Client: The target is the YqaJ viral recombinase domain-containing protein from Astrocoeniina, or possibly one domain of it.

Target sequence: MGKPEPVALREYEKYMFSTRNPVSVFKSGLVVSMASPFLAASPDGKVIDRGCSKPFGLVEVKCPYSKFHVSPLEACADETFYAENVNGKPRLKRGHQYYYYQIQGQLGITGASWCDFVIYTNKGMSIERITSDPQFWDVLNEGLKKSYFEHFIAPASVEFSNH

Starting minibinder: MSEKEKFEKILEERLEKGIEEVKELIEEGKLKKESEESVKQAYAIVDVVLGPIKELIEEDDSDEVIKEKNEVIEKLPPKLNKKIEEVFK

Folding the sequences together gives this model.
Amino acid sequence: MGKPEPVALREYEKYMFSTRNPVSVFKSGLVVSMASPFLAASPDGKVIDRGCSKPFGLVEVKCPYSKFHVSPLEACADETFYAENVNGKPRLKRGHQYYYYQIQGQLGITGASWCDFVIYTNKGMSIERITSDPQFWDVLNEGLKKSYFEHFIAPASVEFSNH
Amino acid sequence: MSEKEKFEKILEERLEKGIEEVKELIEEGKLKKESEESVKQAYAIVDVVLGPIKELIEEDDSDEVIKEKNEVIEKLPPKLNKKIEEVFK
């Protein structure tokens, strides 16, 4: 299989160009919140979409290894999958779904206006543009302030991750 | 211990730590079981404790190790969802 995420990002750029919505994608490193420096985000990319009134966004790619041989829409038939079929299109589940909270957190931390959530497999690609929800972010941020973390996981946490 | 097993252990320990933090906040009255806002806040707290998990996949990992780590990552969200639901039940 190899490393499908770089392939998925190239296919995302190609798709956006082919639909006359060309975007510029920049590889993202760790982004630290200035307001809450213990908070960090690591989106797969930063995106400039000049066709959008709010052109700064993010892209987050999921390559479901267990579902790589079916299309994203076919993957939605599994009730345990993180996305569901809404009118013939995969959409990230909203209720009690970790990835949705993670994306809204990334949007709040980076200040981006939307995230293109991309599901990529051998059999297809789906894109859902998830817009930032500032009220949702306010709730998340207030909760984080309640947690008196003594061990903040710092940017480039590689030094904390291997034993 | 295999690279997969080491990776799984790190993620399980972080997940358990994040869930324990949430349980403590509920016990202290800082999160409320009847509050949808508290549920959202619990997800954010656990995500911070887990950290940027994708950064644990190294550039020099073999294709087999990359596949194994991604399979472990794929299993994390439904497990986390269930643990949060159990804590707030």
């Amino acid at each position: 299989m190899g490393k499908p995420e770089p392939v998925a990002l190239r296919e995302y750029e190609k798709y956006m160009f082919s639909t006359r919505n060309p975007v510029s994608v920049f590889k993202s490193g760790l982004v630290v919140s200035m307001a809450s420096p213990f908070l960090a985000a690591s989106p797969d990319g930063k995106v400039i979409d000049r066709g959008c009134s709010k052109p700064f966004g993010l892209v987050e790619v999921k390559c479901p290894y267990s579902k790589f041989h079916v299309s994203p829409l076919e993957a939605c038939a599994d009730e345990t999958f993180y996305a569901e079929n809404v009118n013939g299109k995969p959409r990230l589940k909203r209720g009690h779904q970790y990835y949705y909270y993670q994306i809204q957190g990334q949007l709040g931390i980076t200040g981006a206006s939307w995230c293109d959530f991309v599901i990529y497999t051998n059999k297809g690609m789906s894109i859902e543009r998830i817009t930032s929800d500032p009220q949702f972010w306010d709730v998340l941020n207030e909760g984080l302030k309640k947690s008196y973390f003594e061990h903040f996981i710092a940017p480039a946490s590689v030094e904390f991750s291997n034993h | 211990m295999s690279e997969k097993e080491k990776f799984e252990k790190i993620l399980e320990e972080r997940l358990e730590k994040g869930i324990e933090e949430v349980k403590e906040l509920i016990e202290e009255g800082k999160l409320k079981k009847e509050s949808e806002e508290s549920v959202k806040q619990a997800y954010a707290i656990v995500d911070v404790v887990l950290g940027p998990i994708k950064e644990l996949i190294e550039e020099d990992d073999s294709d087999e190790v990359i596949k194994e780590k991604n399979e472990v990552i794929e299993k994390l969200p439904p497990k986390l969802n269930k643990k949060i639901e159990e804590v707030f039940k």

Consultant: Every structure and binding effect discussed here is computed, not measured.

Client: What happens to the binder with proline in place of Lys17, alanine in place of Val39 and asparagine in place of Tyr43?

Consultant: A large predicted loss, with no reliable bound structure. Originally, Lys17 in helix 1 hydrogen-bonds to target His151. In helix 2, Val39 touches target His96, while Tyr43 bonds to that histidine's backbone and lies against target Tyr98 and Tyr101. Losing the ring may hurt, and proline may disrupt its helix.

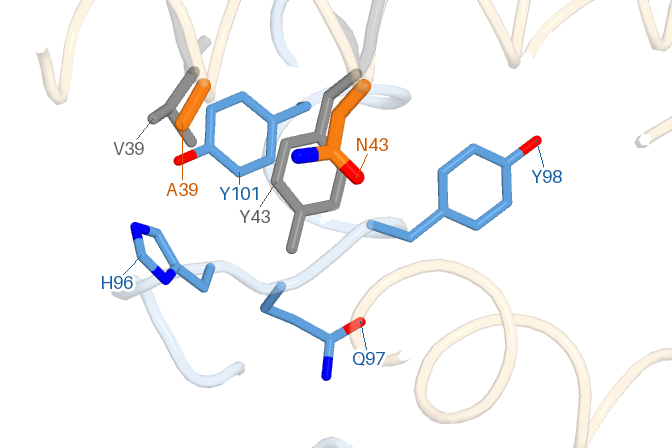
Asparagine in place of Tyr43 and alanine in place of Val39, overlaid on the baseline pose near target His96 and Tyr98, with old side chains gray, new ones orange and target residues blue. Only one of the repeated predictions is pictured each time, with dashes for its possible hydrogen bonds; the description keeps to bonds found in a majority of the models.

Client: What about isoleucine in place of Lys17, phenylalanine in place of Lys40 and leucine in place of Tyr43?

Consultant: Predicted affinity is much lower, and the binder's placement becomes uncertain. Lys40, in helix 2, normally rests against target Tyr101, Phe136 and Val139. Phenylalanine may fit there poorly, leucine lacks tyrosine's ring and hydroxyl, and isoleucine cannot reproduce the bond to target His151.

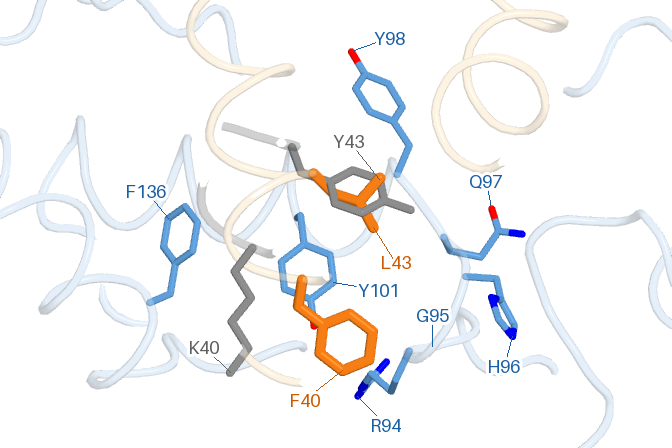
Phenylalanine in place of Lys40 and leucine in place of Tyr43, near target His96, Tyr101 and Phe136.

Client: And tyrosine in place of Lys54, isoleucine in place of Lys67 and tryptophan in place of Asn70?

Consultant: This variant is predicted to bind far worse and has no convincing pose. Loop residue Lys54 forms salt bridges with target Asp44 and Glu60, which neutral tyrosine cannot do. The other mutations alter helix 3 where it meets target Tyr65, so they may share the blame.

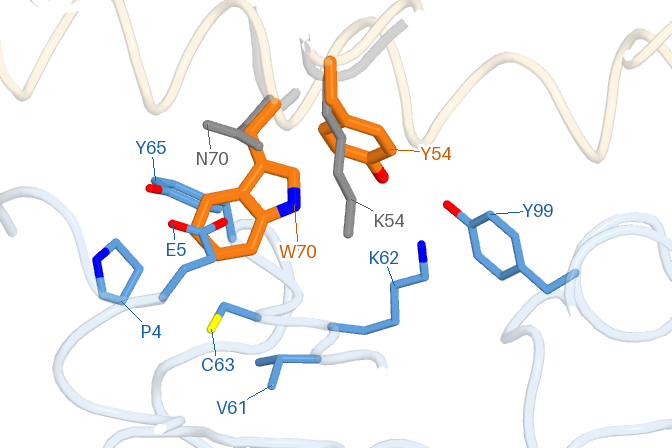
Tryptophan in place of Asn70 and tyrosine in place of Lys54, overlaid on the baseline pose near target Glu5, Lys62 and Tyr65.

Client: How does alanine in place of Val48 fare?

Consultant: It brings a large predicted loss. In the starting design, this helix 2 valine contacts target Leu144 and Phe149. Shortening it may weaken that hydrophobic packing, though there is no dependable complex to confirm this.

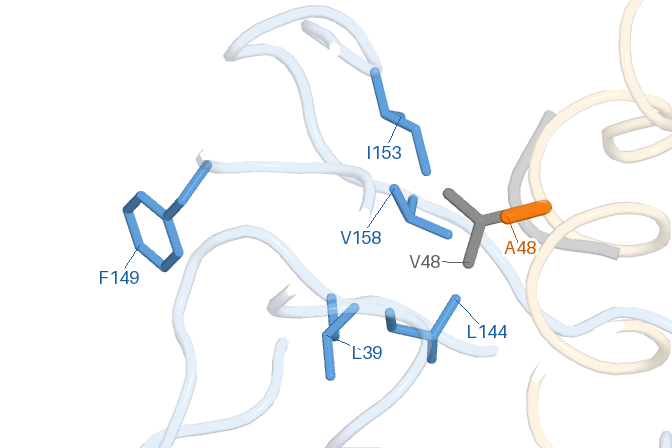
Alanine in place of Val48, near target Leu39, Leu144 and Phe149.

Client: What of lysine in place of Glu21, leucine in place of Gln41 and aspartate in place of Glu74?

Consultant: A predicted gain, making this variant the baseline. In helix 2, Leu41 gives up glutamine's hydrogen bonds to target Val139 and Lys146 but extends its packing to Leu140 and Leu144, plausibly suiting that hydrophobic surface. In helix 1, Lys21 trades a bond to target Ser147 for contact with Tyr148. In helix 3, Asp74 keeps the bonds to the backbone of target Tyr65 and Ser66. No single mutation can take the credit.

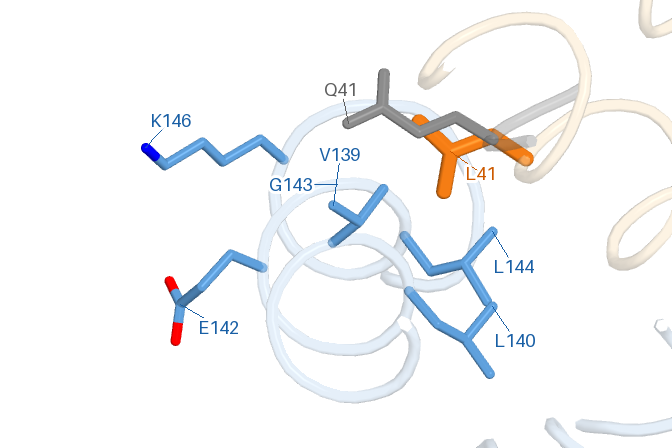
Leucine in place of Gln41, near target Val139, Leu140, Gly143 and Leu144.

Client: And alanine in place of Pro78?

Consultant: Predicted affinity is higher, so the mutation joins the baseline. Proline makes no lasting target contact, and alanine only grazes target Thr80. The contacts don't explain the gain; perhaps alanine steadies helix 3.

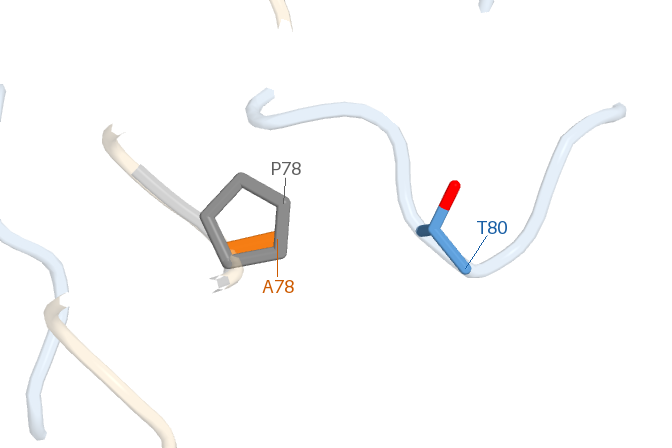
Alanine in place of Pro78, beside target Thr80.

Client: What follows from isoleucine in place of Leu25, glutamine in place of Leu50 and arginine in place of Lys67?

Consultant: Much lower predicted affinity. Ile25 in helix 1 gains contact with target His151, and Gln50 in helix 2 bonds to target Tyr98, but Arg67 loosens the packing against target Tyr65. That loosening, or losing a leucine that may support the fold, could outweigh the additions.

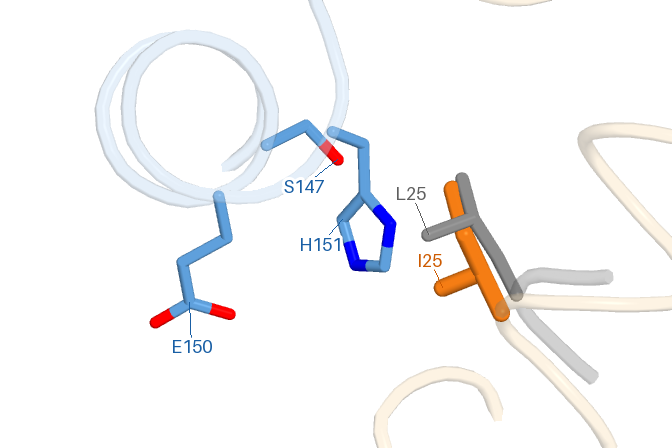
Isoleucine in place of Leu25, near target Ser147, Glu150 and His151.

Client: How about phenylalanine in place of Lys40, isoleucine in place of Tyr43 and leucine in place of Asp47?

Consultant: The predicted loss is large, leaving the binding mode unresolved. Asp47 in helix 2 hydrogen-bonds to target Tyr98 and Gln102, which leucine's side chain cannot do. Binder positions 40 and 43 also change again, probably disturbing the fit against the target's aromatic patch.

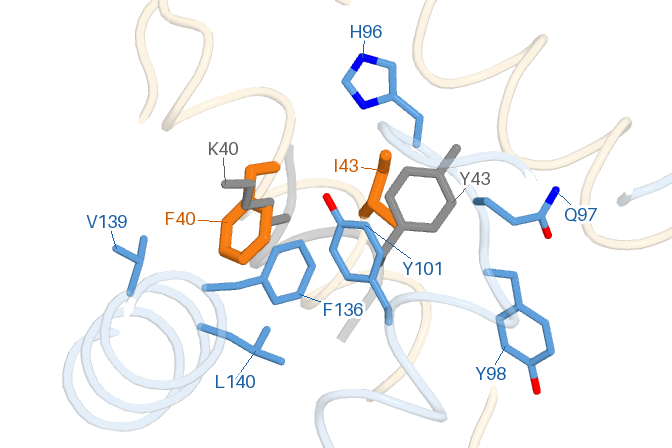
Phenylalanine in place of Lys40 and isoleucine in place of Tyr43, near target Tyr98, Tyr101 and Phe136.

Client: And tyrosine in place of Glu36, leucine in place of Glu37 and phenylalanine in place of Glu71?

Consultant: The variant is predicted to bind much worse and cannot be placed reliably. In the baseline, these glutamates respectively bond to target His96, rest on Val139 and brush Tyr65. Losing the histidine bond may matter, as may turning so much charged surface hydrophobic.

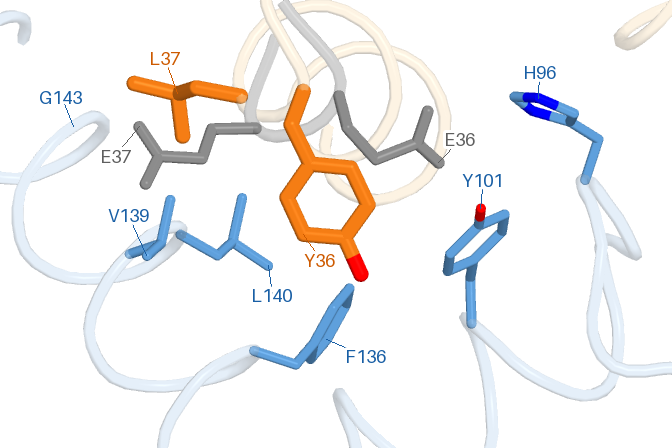
Leucine in place of Glu37 and tyrosine in place of Glu36, near target His96 and Val139.

Client: What about arginine in place of Leu41, valine in place of Lys54 and proline in place of Asp74?

Consultant: Predicted affinity is far lower, with no trustworthy complex. Each mutation is suspect: arginine brings charge to target Val139 and Leu140, valine cannot form salt bridges with target Glu5, Asp44 and Glu60, and proline removes the carboxylate holding the backbone of target Tyr65 and Ser66.

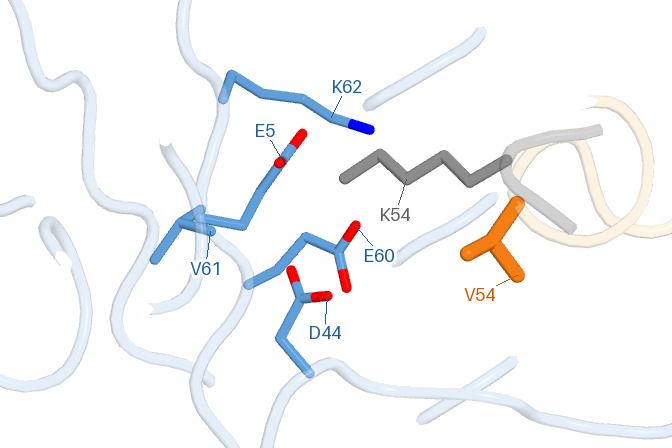
Valine in place of Lys54, overlaid on the baseline pose near target Glu5, Asp44 and Glu60.

Client: Suppose we have alanine in place of Glu36, methionine in place of Leu80 and glutamine in place of Asn81?

Consultant: That gives a large predicted loss and an uncertain pose. In the baseline's helix 3, Leu80 leans on target Tyr98 and Asn81 bonds to its backbone. Even similar side chains may miss that geometry, and Ala36 cannot keep the bond to target His96.

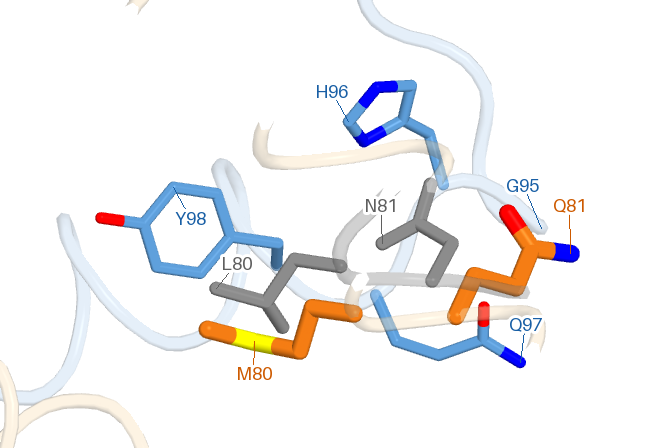
Glutamine in place of Asn81 and methionine in place of Leu80, near target His96, Gln97 and Tyr98.

Client: And leucine in place of Lys21, threonine in place of Glu36 and asparagine in place of Leu41?

Consultant: It is predicted to bind far worse, without a clear bound arrangement. Lys21 only skims target His151, so the other mutations seem likelier causes: asparagine is polar for the patch around target Leu140, and threonine may not reach target His96.

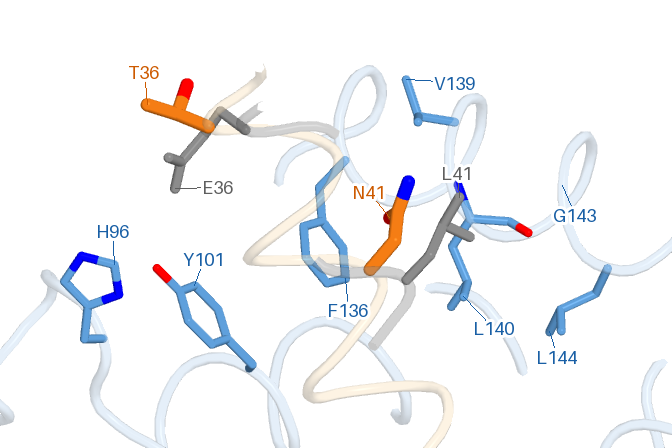
Asparagine in place of Leu41 and threonine in place of Glu36, near target His96, Val139 and Leu140.

Client: What comes of methionine in place of Val48, valine in place of Asp74 and glutamine in place of Ala78?

Consultant: A large predicted loss, with the docking in doubt. Val48 now only brushes target Phe38 and Leu39, and Ala78 is peripheral. Valine's side chain cannot accept hydrogen bonds from the backbone of target Tyr65 and Ser66, a plausible cause, though methionine might also crowd the interface.

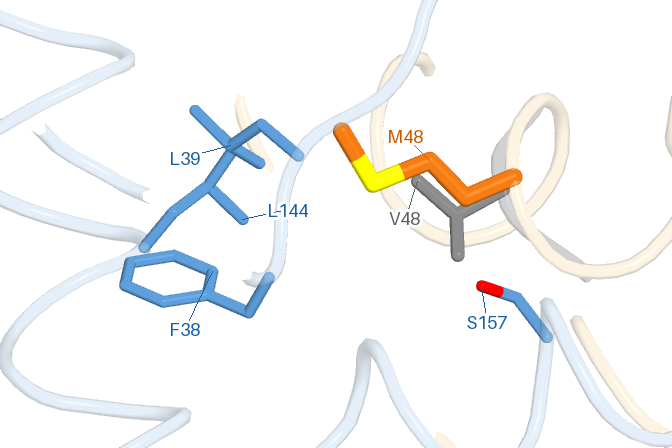
Methionine in place of Val48, near target Phe38, Leu39 and Leu144.

Client: How does glutamine in place of Glu37 do?

Consultant: Predicted affinity is essentially unchanged, and the baseline stays. Both side chains lie against target Val139, suggesting that this helix 2 contact does not need the charge.

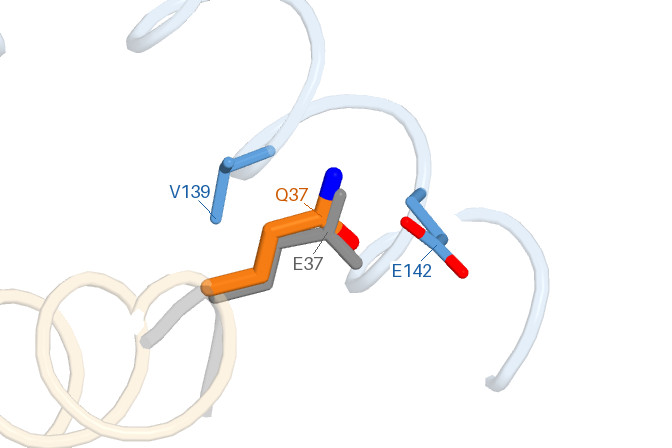
Glutamine in place of Glu37, near target Val139 and Glu142.

Client: What about histidine in place of Ile57, phenylalanine in place of Leu76 and glutamate in place of Leu80?

Consultant: Predicted affinity is much lower, and no credible pose emerges. Loop residue Ile57 ordinarily holds target Lys3 through packing and a backbone bond, while Leu80 and, faintly, Leu76 touch target Tyr98. Putting a charge against that ring may be costly, though the effects cannot be separated.

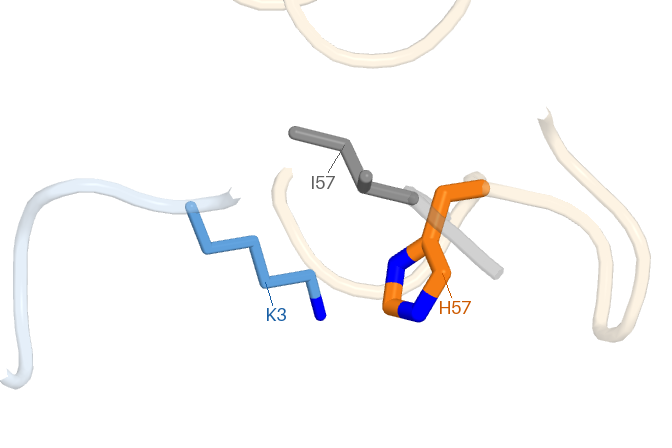
Histidine in place of Ile57, overlaid on the baseline pose beside target Lys3.

Client: And threonine in place of Ala44, glutamate in place of Asp63 and glutamate in place of Leu76?

Consultant: The result is a large predicted loss. Thr44 in helix 2 keeps contact with target Leu140 and adds Phe149, Glu63 in helix 3 still meets target Met1, and Glu76 loses a light touch on target Tyr98. These contacts explain little; threonine's branching may suit the helix poorly.

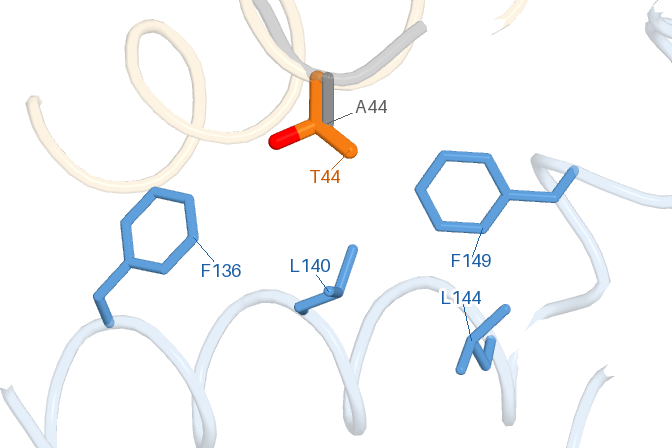
Threonine in place of Ala44, near target Leu140, Leu144 and Phe149.

Client: What does tyrosine in place of Ala78 do?

Consultant: The variant is predicted to bind about as well, so alanine stays. The ring makes fuller contact with target Thr80, but extra packing there apparently adds little.

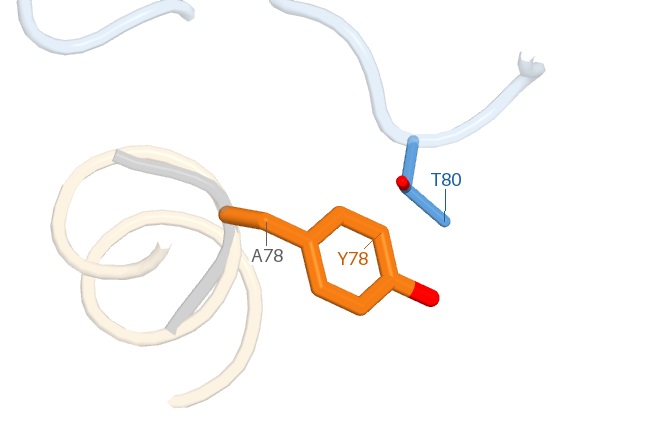
Tyrosine in place of Ala78, beside target Thr80.

Client: And alanine in place of Val48, histidine in place of Asn70 and serine in place of Glu85?

Consultant: This variant is predicted to bind better and becomes the baseline. His70 keeps the contact with target Tyr65, adds Pro4 and hydrogen-bonds to Glu5, while binder Glu59 gains a salt bridge to target Lys3. Ser85 in helix 3 drops a faint contact with target His96. A firmer hold on the target's N-terminus may explain the gain, but no mutation is isolated. Ala48, so costly in the starting design, may be tolerated because valine here has only glancing target contacts to lose.

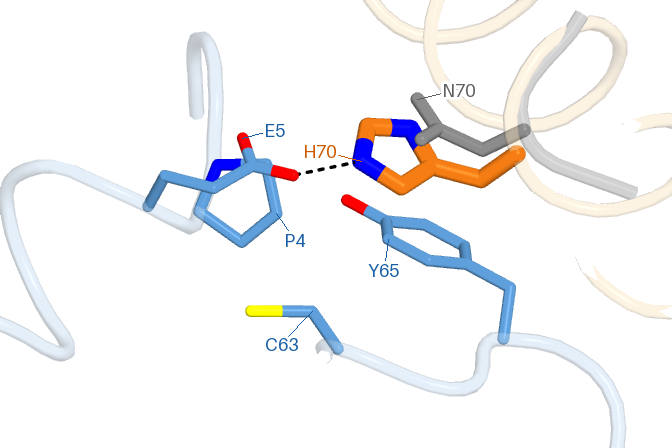
Histidine in place of Asn70, near target Pro4, Glu5 and Tyr65.

Client: Which design is best overall?

Consultant: That one, with far higher predicted affinity than the start. It carries Lys21, Leu41, Ala48, His70, Asp74, Ala78 and Ser85.

Final sequence: MSEKEKFEKILEERLEKGIEKVKELIEEGKLKKESEESVKLAYAIVDAVLGPIKELIEEDDSDEVIKEKHEVIDKLPAKLNKKISEVFK

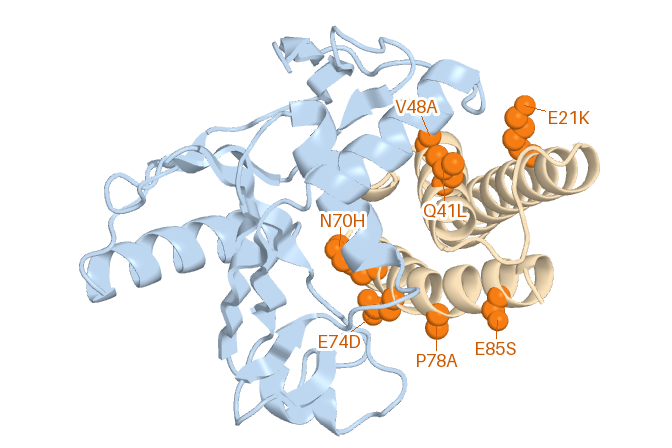
The final complex, with the target pale blue, the binder pale orange and side chains that differ from the start as orange spheres.

Client: So what does this target want from a binder?

Consultant: The predictions favor covering the target's His96, Tyr98 and Tyr101 with an aromatic ring at binder position 43, a long side chain at 40 and leucine at 80, supported by hydrogen bonds from Glu36, Asp47 and Asn81. They favor a hydrophobic residue at 41 against the target helix bearing Val139, a positive charge at 54 facing target Asp44 and Glu60, and a carboxylate at 74 for the backbone of target Tyr65 and Ser66. Histidine at 70 appears to suit the target's N-terminus. Most of this is inferred from combined mutations.

Position 37 tolerates glutamine, and 78 takes alanine or tyrosine, with proline less favored. The predictions discourage stripping the polar anchors, putting polar or charged side chains at 41 or 80, and shrinking 48 while it sits against target Leu144 and Phe149.